Side-chain choices in a minibinder against a DUF1330 protein

How can a helical binder cover small nonpolar patches while also accommodating the charged and polar side chains scattered among them? That is the problem posed by this site on a DUF1330 domain-containing protein from Pseudomonadota, where helices, strands and loops all contribute to the surface. Every structure and binding outcome described here comes from computation, not from experiment.

Target sequence: MPAYMIFIREEPVKNTEKMEDYSAANQANAEGYATRFGIKPLSVYQFTETLEGKEADGVVLLEFPTIEDARGWYESPEYQAAMADRKMAADYRTILFEGL

Starting binder, 93 residues: SRKERQRAENQLIVDALKAVIDTLREAAKKLEKKVEGNDELLYAVDRVTDALDGIFIALFFYGRDGGVDFGEVARLLAALAERIKEINEAADS

Predicted starting complex, target first:
Amino acid sequence: MPAYMIFIREEPVKNTEKMEDYSAANQANAEGYATRFGIKPLSVYQFTETLEGKEADGVVLLEFPTIEDARGWYESPEYQAAMADRKMAADYRTILFEGL
Amino acid sequence: SRKERQRAENQLIVDALKAVIDTLREAAKKLEKKVEGNDELLYAVDRVTDALDGIFIALFFYGRDGGVDFGEVARLLAALAERIKEINEAADS
Repeated sequence: MPAYMIFIREEPVKNTEKMEDYSAANQANAEGYATRFGIKPLSVYQFTETLEGKEADGVVLLEFPTIEDARGWYESPEYQAAMADRKMAADYRTILFEGL
Repeated sequence: SRKERQRAENQLIVDALKAVIDTLREAAKKLEKKVEGNDELLYAVDRVTDALDGIFIALFFYGRDGGVDFGEVARLLAALAERIKEINEAADS
């Protein structure tokens, strides 16, 4: 079953330099992410409208072949290093879930 | 073959767009540093940076796996144009 990971950015970026560092690291690692974990971005800060609840600043949605692939990517040394910058850059709510 | 020629032509377009997007990302990065302290303008520039990231990822992941949906690329470029207009509006305020 496919797996999905959603990153909800809850407020505007608070450290733009760290956000750029995070983006650059992911760009540099993108080939490895694709090859090792099958990551497929489905939406990257496209149009977002909050219909109910707390306002979201933006959304990233990722698809993986399996939940193990998603966990593998999230826990990889490469992503963990990049994630340190992401956490300094902005506040996210990150949720892993299965599809049909 | 015609299919091979079309894929080669599509790849040239994708590569050119990637180069343009990379250049715009560098420009946006420099602009962000120059507008630090103006929250409205910085937010507008960040929304452009977000759009550029989305286009790069679409070109990278979908272009390498086969056919490119140029209709979707066009839609993403139109969305980028709207976010650039937000910079103009923020600069006027």

Each variant is made from, and compared with, the best design so far, called the parent. Target residues are always identified as such, and all others belong to the binder.

1. Q: What is the effect of glutamine in place of Asp50, in the binder's second helix? A: The variant ranks lower, and the parent stays. Asp50 forms a salt bridge with target Arg9 and rests against target Tyr45. Glutamine is longer and uncharged, so it probably suits this spot less well, although the variant cannot be placed on the target reliably enough to inspect its contacts.

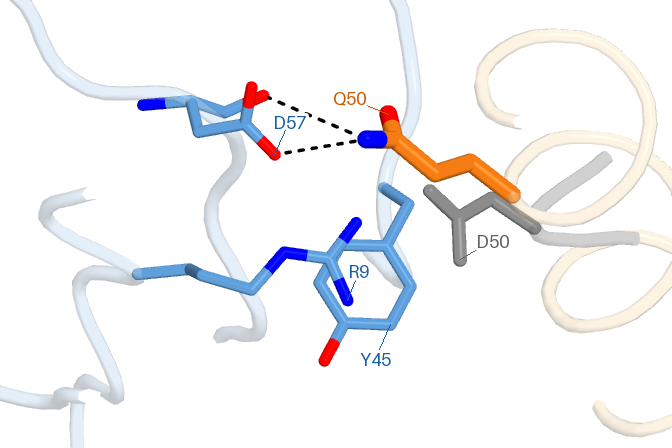
Glutamine (orange) in place of Asp50 (gray), with target Arg9, Tyr45 and Asp57 in blue. Dashes in these pictures mark polar contacts in a single prediction; the discussion ignores those that don't recur across predictions.

2. Q: How does the binder fare with aspartate in place of both Phe61 and Tyr62, at the end of helix 2? A: It ranks far worse. In the parent, Phe61 covers a nonpolar patch made of target Ala30, Ala34, Ile39 and Pro41, while Tyr62 lies against target Lys40 and hydrogen-bonds to the backbone of target Pro41. The variant has no dependable bound model. Small, charged side chains would be poor cover for this patch, but the two effects cannot be separated.

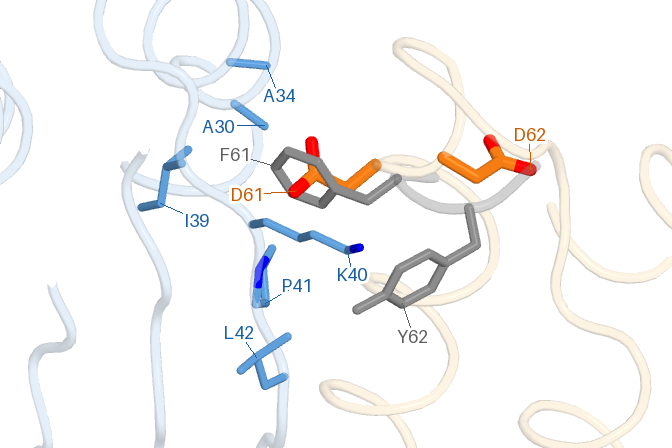
Aspartate in place of Phe61 and Tyr62, overlaid on the parent's pose near target Ala30, Ala34, Ile39, Lys40 and Pro41.

3. Q: What follows from glutamate in place of Asp46 and histidine in place of Phe60, both in helix 2? A: Computed binding goes down sharply. The parent's Asp46 only grazes target Val13 and Thr16, whereas Phe60 sits against target Ala30 and Glu31. A more polar ring at position 60 is a plausible cause, but the variant's placement is uncertain and either substitution could contribute.

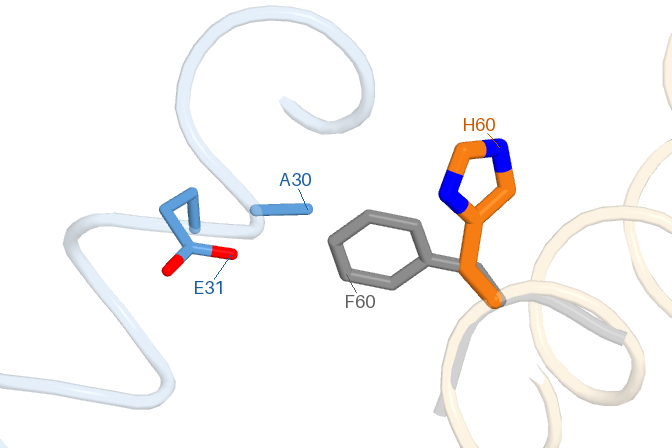
Histidine in place of Phe60, overlaid on the parent's pose beside target Ala30 and Glu31.

4. Q: What about lysine in place of Phe60, on its own? A: The calculation strongly disfavors it. A positive charge might seem a good partner for target Glu31, yet no convincing complex emerges. The likely inference is that target Ala30 and the carbon chain of target Glu31 are better served by a broad nonpolar ring.

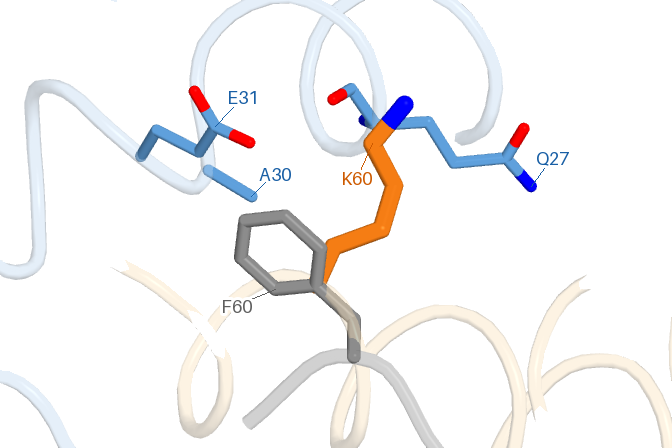
Lysine in place of Phe60, with target Gln27, Ala30 and Glu31.

5. Q: Where does a variant rank with leucine in place of Arg25, in helix 1, and tryptophan in place of Asp50? A: Lower than the parent, which is still the starting design. Leucine cannot make Arg25's hydrogen bond to target Gln27, and tryptophan cannot make Asp50's salt bridge to target Arg9. Either loss may matter, and the modelled complex is too uncertain to show what the new side chains do.

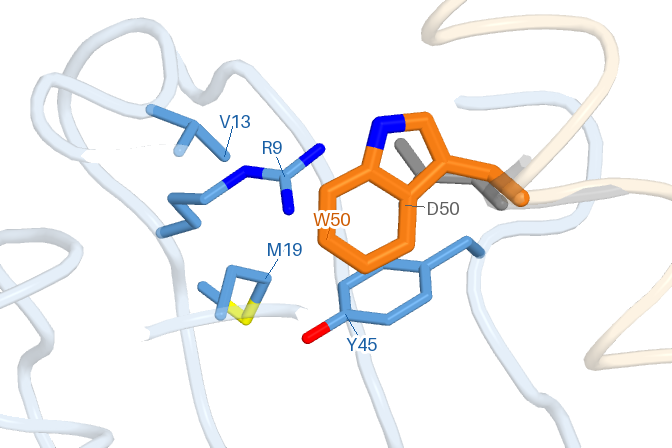
Tryptophan in place of Asp50, with target Arg9, Val13, Met19 and Tyr45.

6. Q: What happens with leucine in place of Thr49, midway along helix 2? A: Computed binding goes up greatly, and this variant becomes the parent. Threonine makes no consistent contact, while leucine reaches target Glu20, probably because even a charged residue offers methylene groups to a nonpolar neighbor. Elsewhere, Arg25 leaves target Gln27 for a salt bridge with target Glu20, and Glu32 no longer lies close to that like charge. Arg47 gains a hydrogen bond to the backbone of target Asp57, though it also nears target Arg9, and Arg64 loses its salt bridge with target Glu31.

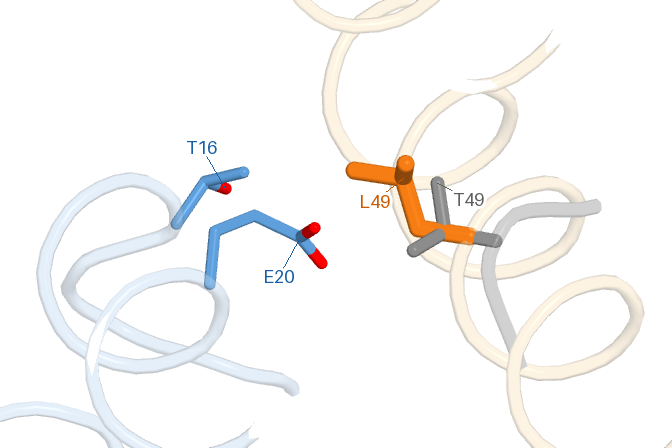
Leucine in place of Thr49, with target Thr16 and Glu20.

7. Q: How do serine in place of Arg25 and glutamate in place of Asp50 affect the new parent? A: The variant ranks much lower. Serine gives up the salt bridge to target Glu20, while Glu50 keeps the contacts with target Arg9 and Tyr45. The acidic Glu32 and Asp46 now lie near target Glu20, and Tyr43 loses its hold on target Pro12 and Asp57. Both charge repulsion and a shift caused by the longer acid are possible explanations.

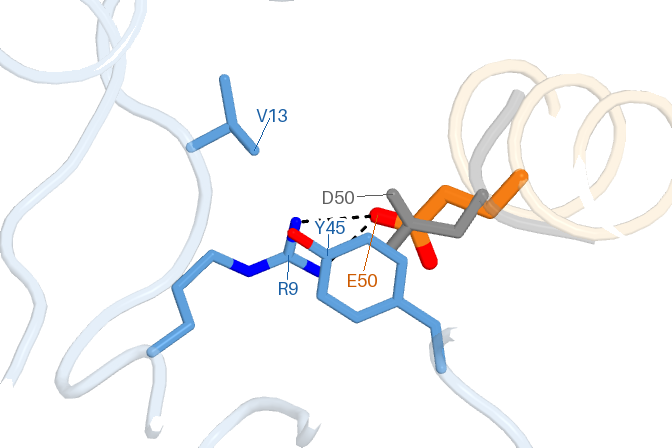
Glutamate in place of Asp50, with target Arg9, Val13 and Tyr45.

8. Q: What results from glutamate in place of Asp46 together with tryptophan in place of Phe56, further along helix 2? A: The ranking is essentially unchanged, so the parent is kept. Either acid at position 46 touches target Val13 and hydrogen-bonds to target Thr16, though glutamate packs less against the latter. Tryptophan retains the contact with target Gln27 and adds target Ala30. These changes may be minor or may offset each other.

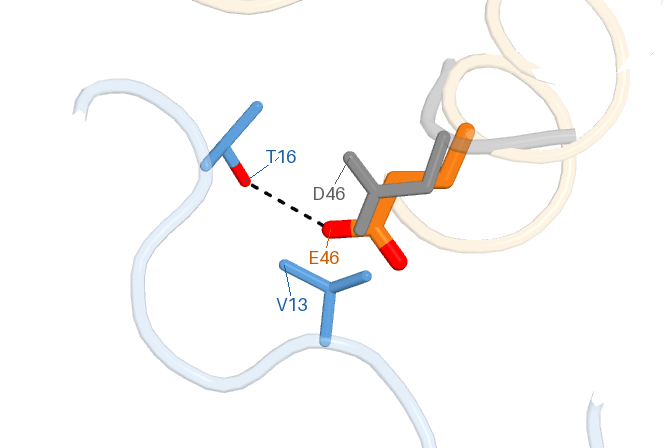
Glutamate in place of Asp46, with target Val13 and Thr16.

9. Q: How does the calculation treat asparagine in place of Tyr43, early in helix 2, with serine in place of Asp50? A: The pair is heavily disfavored. Asn43 still meets target Pro12 but lacks tyrosine's hydrogen bond to target Asp57. Ser50 stays against target Tyr45 but offers target Arg9 only a hydrogen bond where there was a salt bridge. Arg47 also loses its bond to the backbone of target Asp57, so the drop plausibly reflects a thinning of this whole polar network.

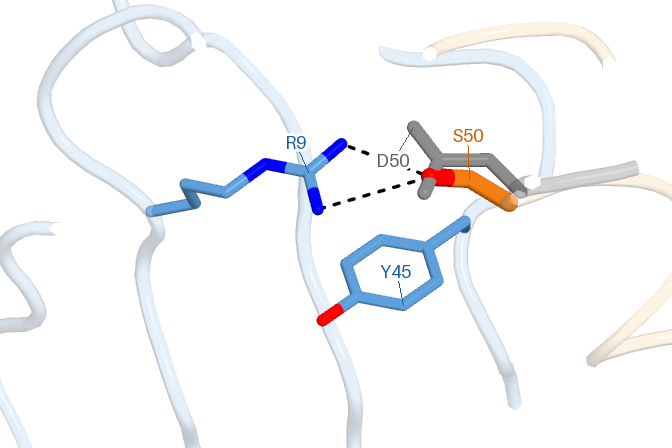
Serine in place of Asp50, with target Arg9 and Tyr45.

10. Q: What does histidine in place of Arg47, in helix 2, do? A: Computed binding holds about level, and the substitution is not carried forward. Arginine makes a salt bridge and a backbone hydrogen bond with target Asp57, but sits near the positive target Arg9. Histidine has just a hydrogen bond to target Asp57, perhaps shedding attraction and repulsion in similar measure.

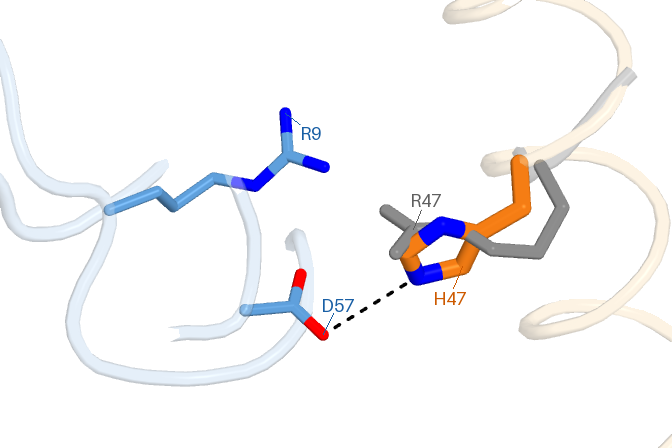
Histidine in place of Arg47, with target Arg9 and Asp57.

11. Q: What is the outcome of tryptophan in place of Phe56 with glutamine in place of Leu76, in helix 3? A: The variant ranks higher, and both substitutions pass into the parent. The larger ring again spans target Gln27 and Ala30, while neither residue at position 76 keeps contact with the target. Extra packing may help, but the same tryptophan brings no net gain in variant 8, so an indirect contribution from glutamine cannot be excluded.

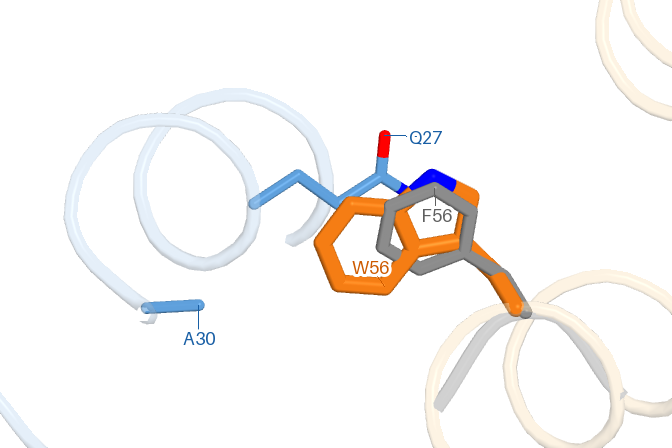
Tryptophan in place of Phe56, with target Gln27 and Ala30.

12. Q: What comes of methionine in place of Asp53 and glutamate in place of Gly54, neighbors in helix 2? A: Computed binding goes down steeply. Asp53 hydrogen-bonds to target Ser23, despite lying near the like charge of target Glu20, and Gly54 just brushes target Val44 and Gln46. In the variant, methionine leans on target Tyr45 and glutamate hydrogen-bonds to target Gln46, but the bond to target Ser23 disappears, as does Tyr43's bond to target Asp57. Those losses, or added bulk where the helix passes close to the target, may outweigh the new contacts.

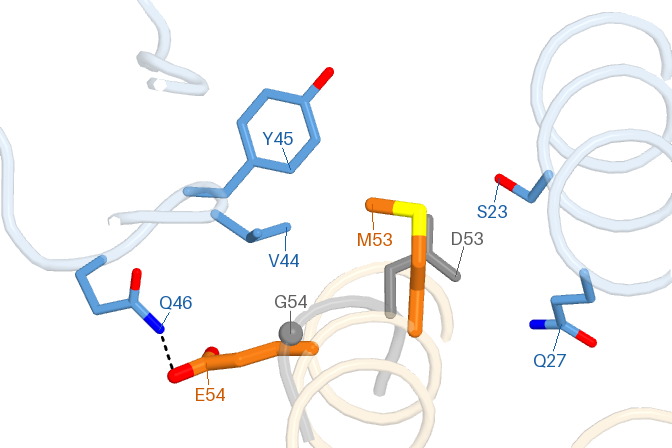
Methionine in place of Asp53 and glutamate in place of Gly54, with target Ser23, Gln27, Val44, Tyr45 and Gln46.

13. Q: How does histidine in place of Leu49 compare with the parent? A: It ranks far worse. Histidine lies against target Glu20, as leucine does, and even adds a hydrogen bond to it. However, Arg25 loses its salt bridge to that glutamate, and Asp46 slips off target Val13. Taken with the threonine comparison, this suggests a preference for a nonpolar side chain that leaves the target's carboxylate free for Arg25.

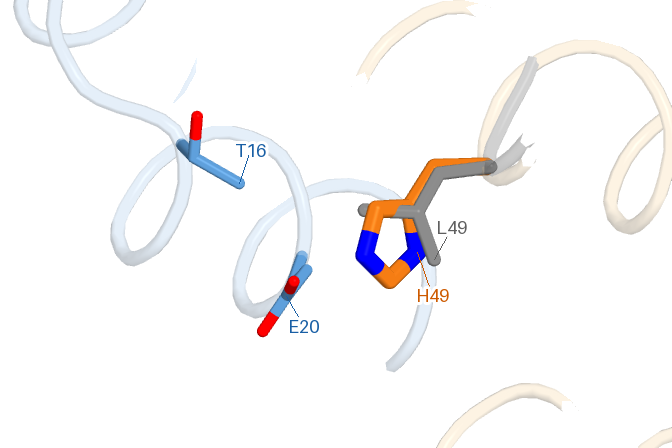
Histidine in place of Leu49, with target Thr16 and Glu20.

14. Q: What happens with alanine in place of Glu32, in helix 1, and lysine in place of Arg47? A: The calculation favors the pair, and both are carried forward. Alanine gives up most of glutamate's contact with target Thr16. Lysine reproduces arginine's bonds to target Asp57 and its nearness to target Arg9, and Lys29 now settles against target Glu20. Removing an acid from that negative neighborhood may help, but neither substitution is tested alone.

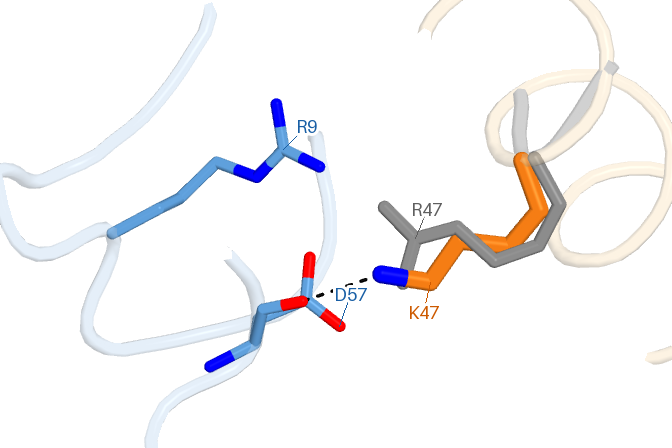
Lysine in place of Arg47, with target Arg9 and Asp57.

15. Q: What is the effect of serine in place of Leu42, near the start of helix 2? A: The ranking hardly moves, and the parent stands. Leucine only skims target Thr16 in this parent, and serine makes no lasting contact, so there appears to be little to lose.

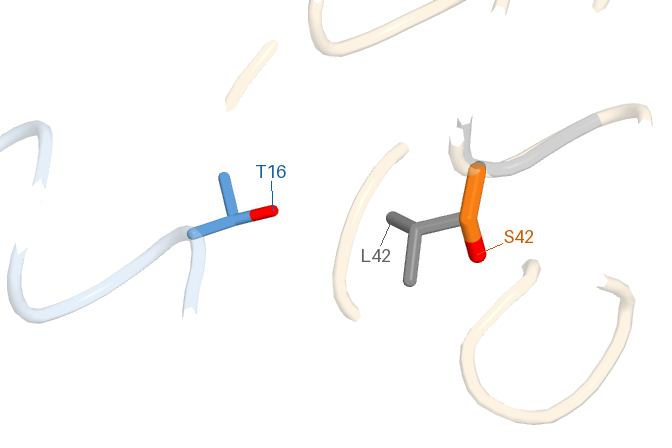
Serine in place of Leu42, with target Thr16.

16. Q: How does glutamine in place of Lys29, in helix 1, fare? A: It is neither favored nor disfavored, and lysine is retained. Both side chains rest against target Glu20 without forming a salt bridge, which suggests that this contact does not depend on a positive charge.

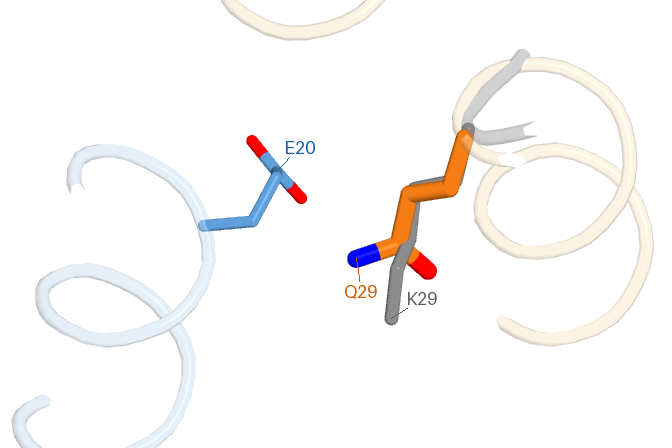
Glutamine in place of Lys29, with target Glu20.

17. Q: What follows from aspartate in place of Trp56 and methionine in place of Ile57, in helix 2? A: Computed binding stays about the same, and neither is adopted. Aspartate loses the ring's packing against target Gln27 and Ala30, scarcely reaching the former. Methionine keeps isoleucine's contact with target Val44 and trades target Pro41 for target Gln27. It may compensate for the missing ring, or position 56 may simply contribute little.

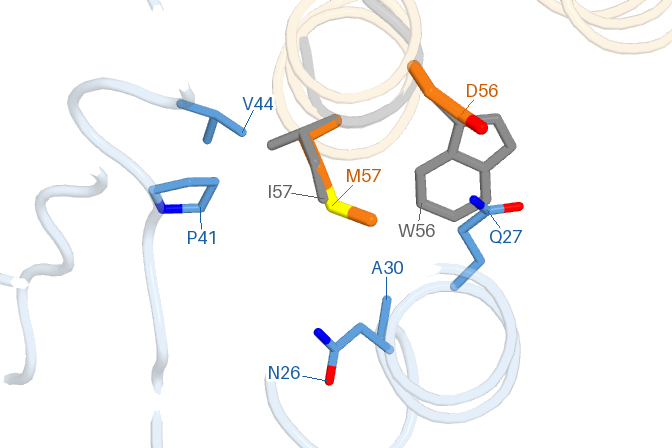
Aspartate in place of Trp56 and methionine in place of Ile57, with target Asn26, Gln27, Ala30, Pro41 and Val44.

The best design overall is variant 14, which differs from the start by Ala32, Lys47, Leu49, Trp56 and Gln76. It ranks far higher than the starting binder, and its interface is predicted with confidence.

Final sequence: SRKERQRAENQLIVDALKAVIDTLREAAKKLAKKVEGNDELLYAVDKVLDALDGIWIALFFYGRDGGVDFGEVARQLAALAERIKEINEAADS

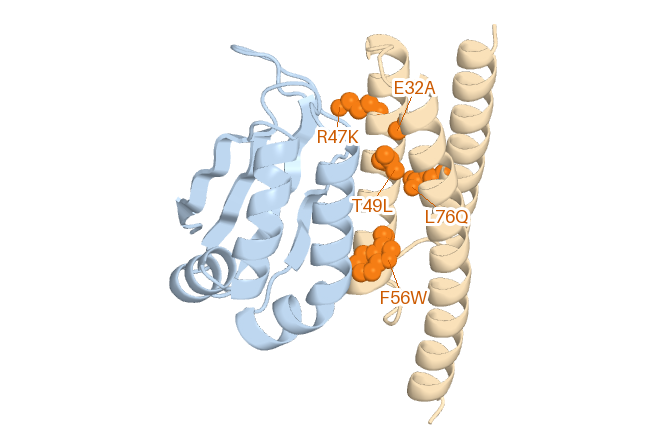
The final complex, with the target in pale blue, the binder in pale orange and the side chains that differ from the start as orange spheres.

What does this target want from a binder? The predictions favor an interface carried mainly by helix 2. Its nonpolar contacts include leucine at 49 against target Glu20, phenylalanine at 60 against target Ala30 and Glu31, and aromatic rings at 61 and 62 around target Ile39 to Pro41. Its polar contacts include aspartate at 50 paired with target Arg9 and, on the evidence of paired substitutions only, tyrosine at 43 bonded to target Asp57 and aspartate at 53 bonded to target Ser23, with glycine beside it at 54. Arginine at 25 appears to support the interface from helix 1 by pairing with target Glu20.

Positions 29, 42 and 47 accept the alternatives tried, as do 46, 56 and 57 in certain combinations. The predictions argue against threonine or histidine at 49, loss of the negative charge at 50, charged replacements for the rings at 60 to 62, and enlarging 53 and 54 together. They also caution against adding a hydrogen bond at the cost of contacts already in place.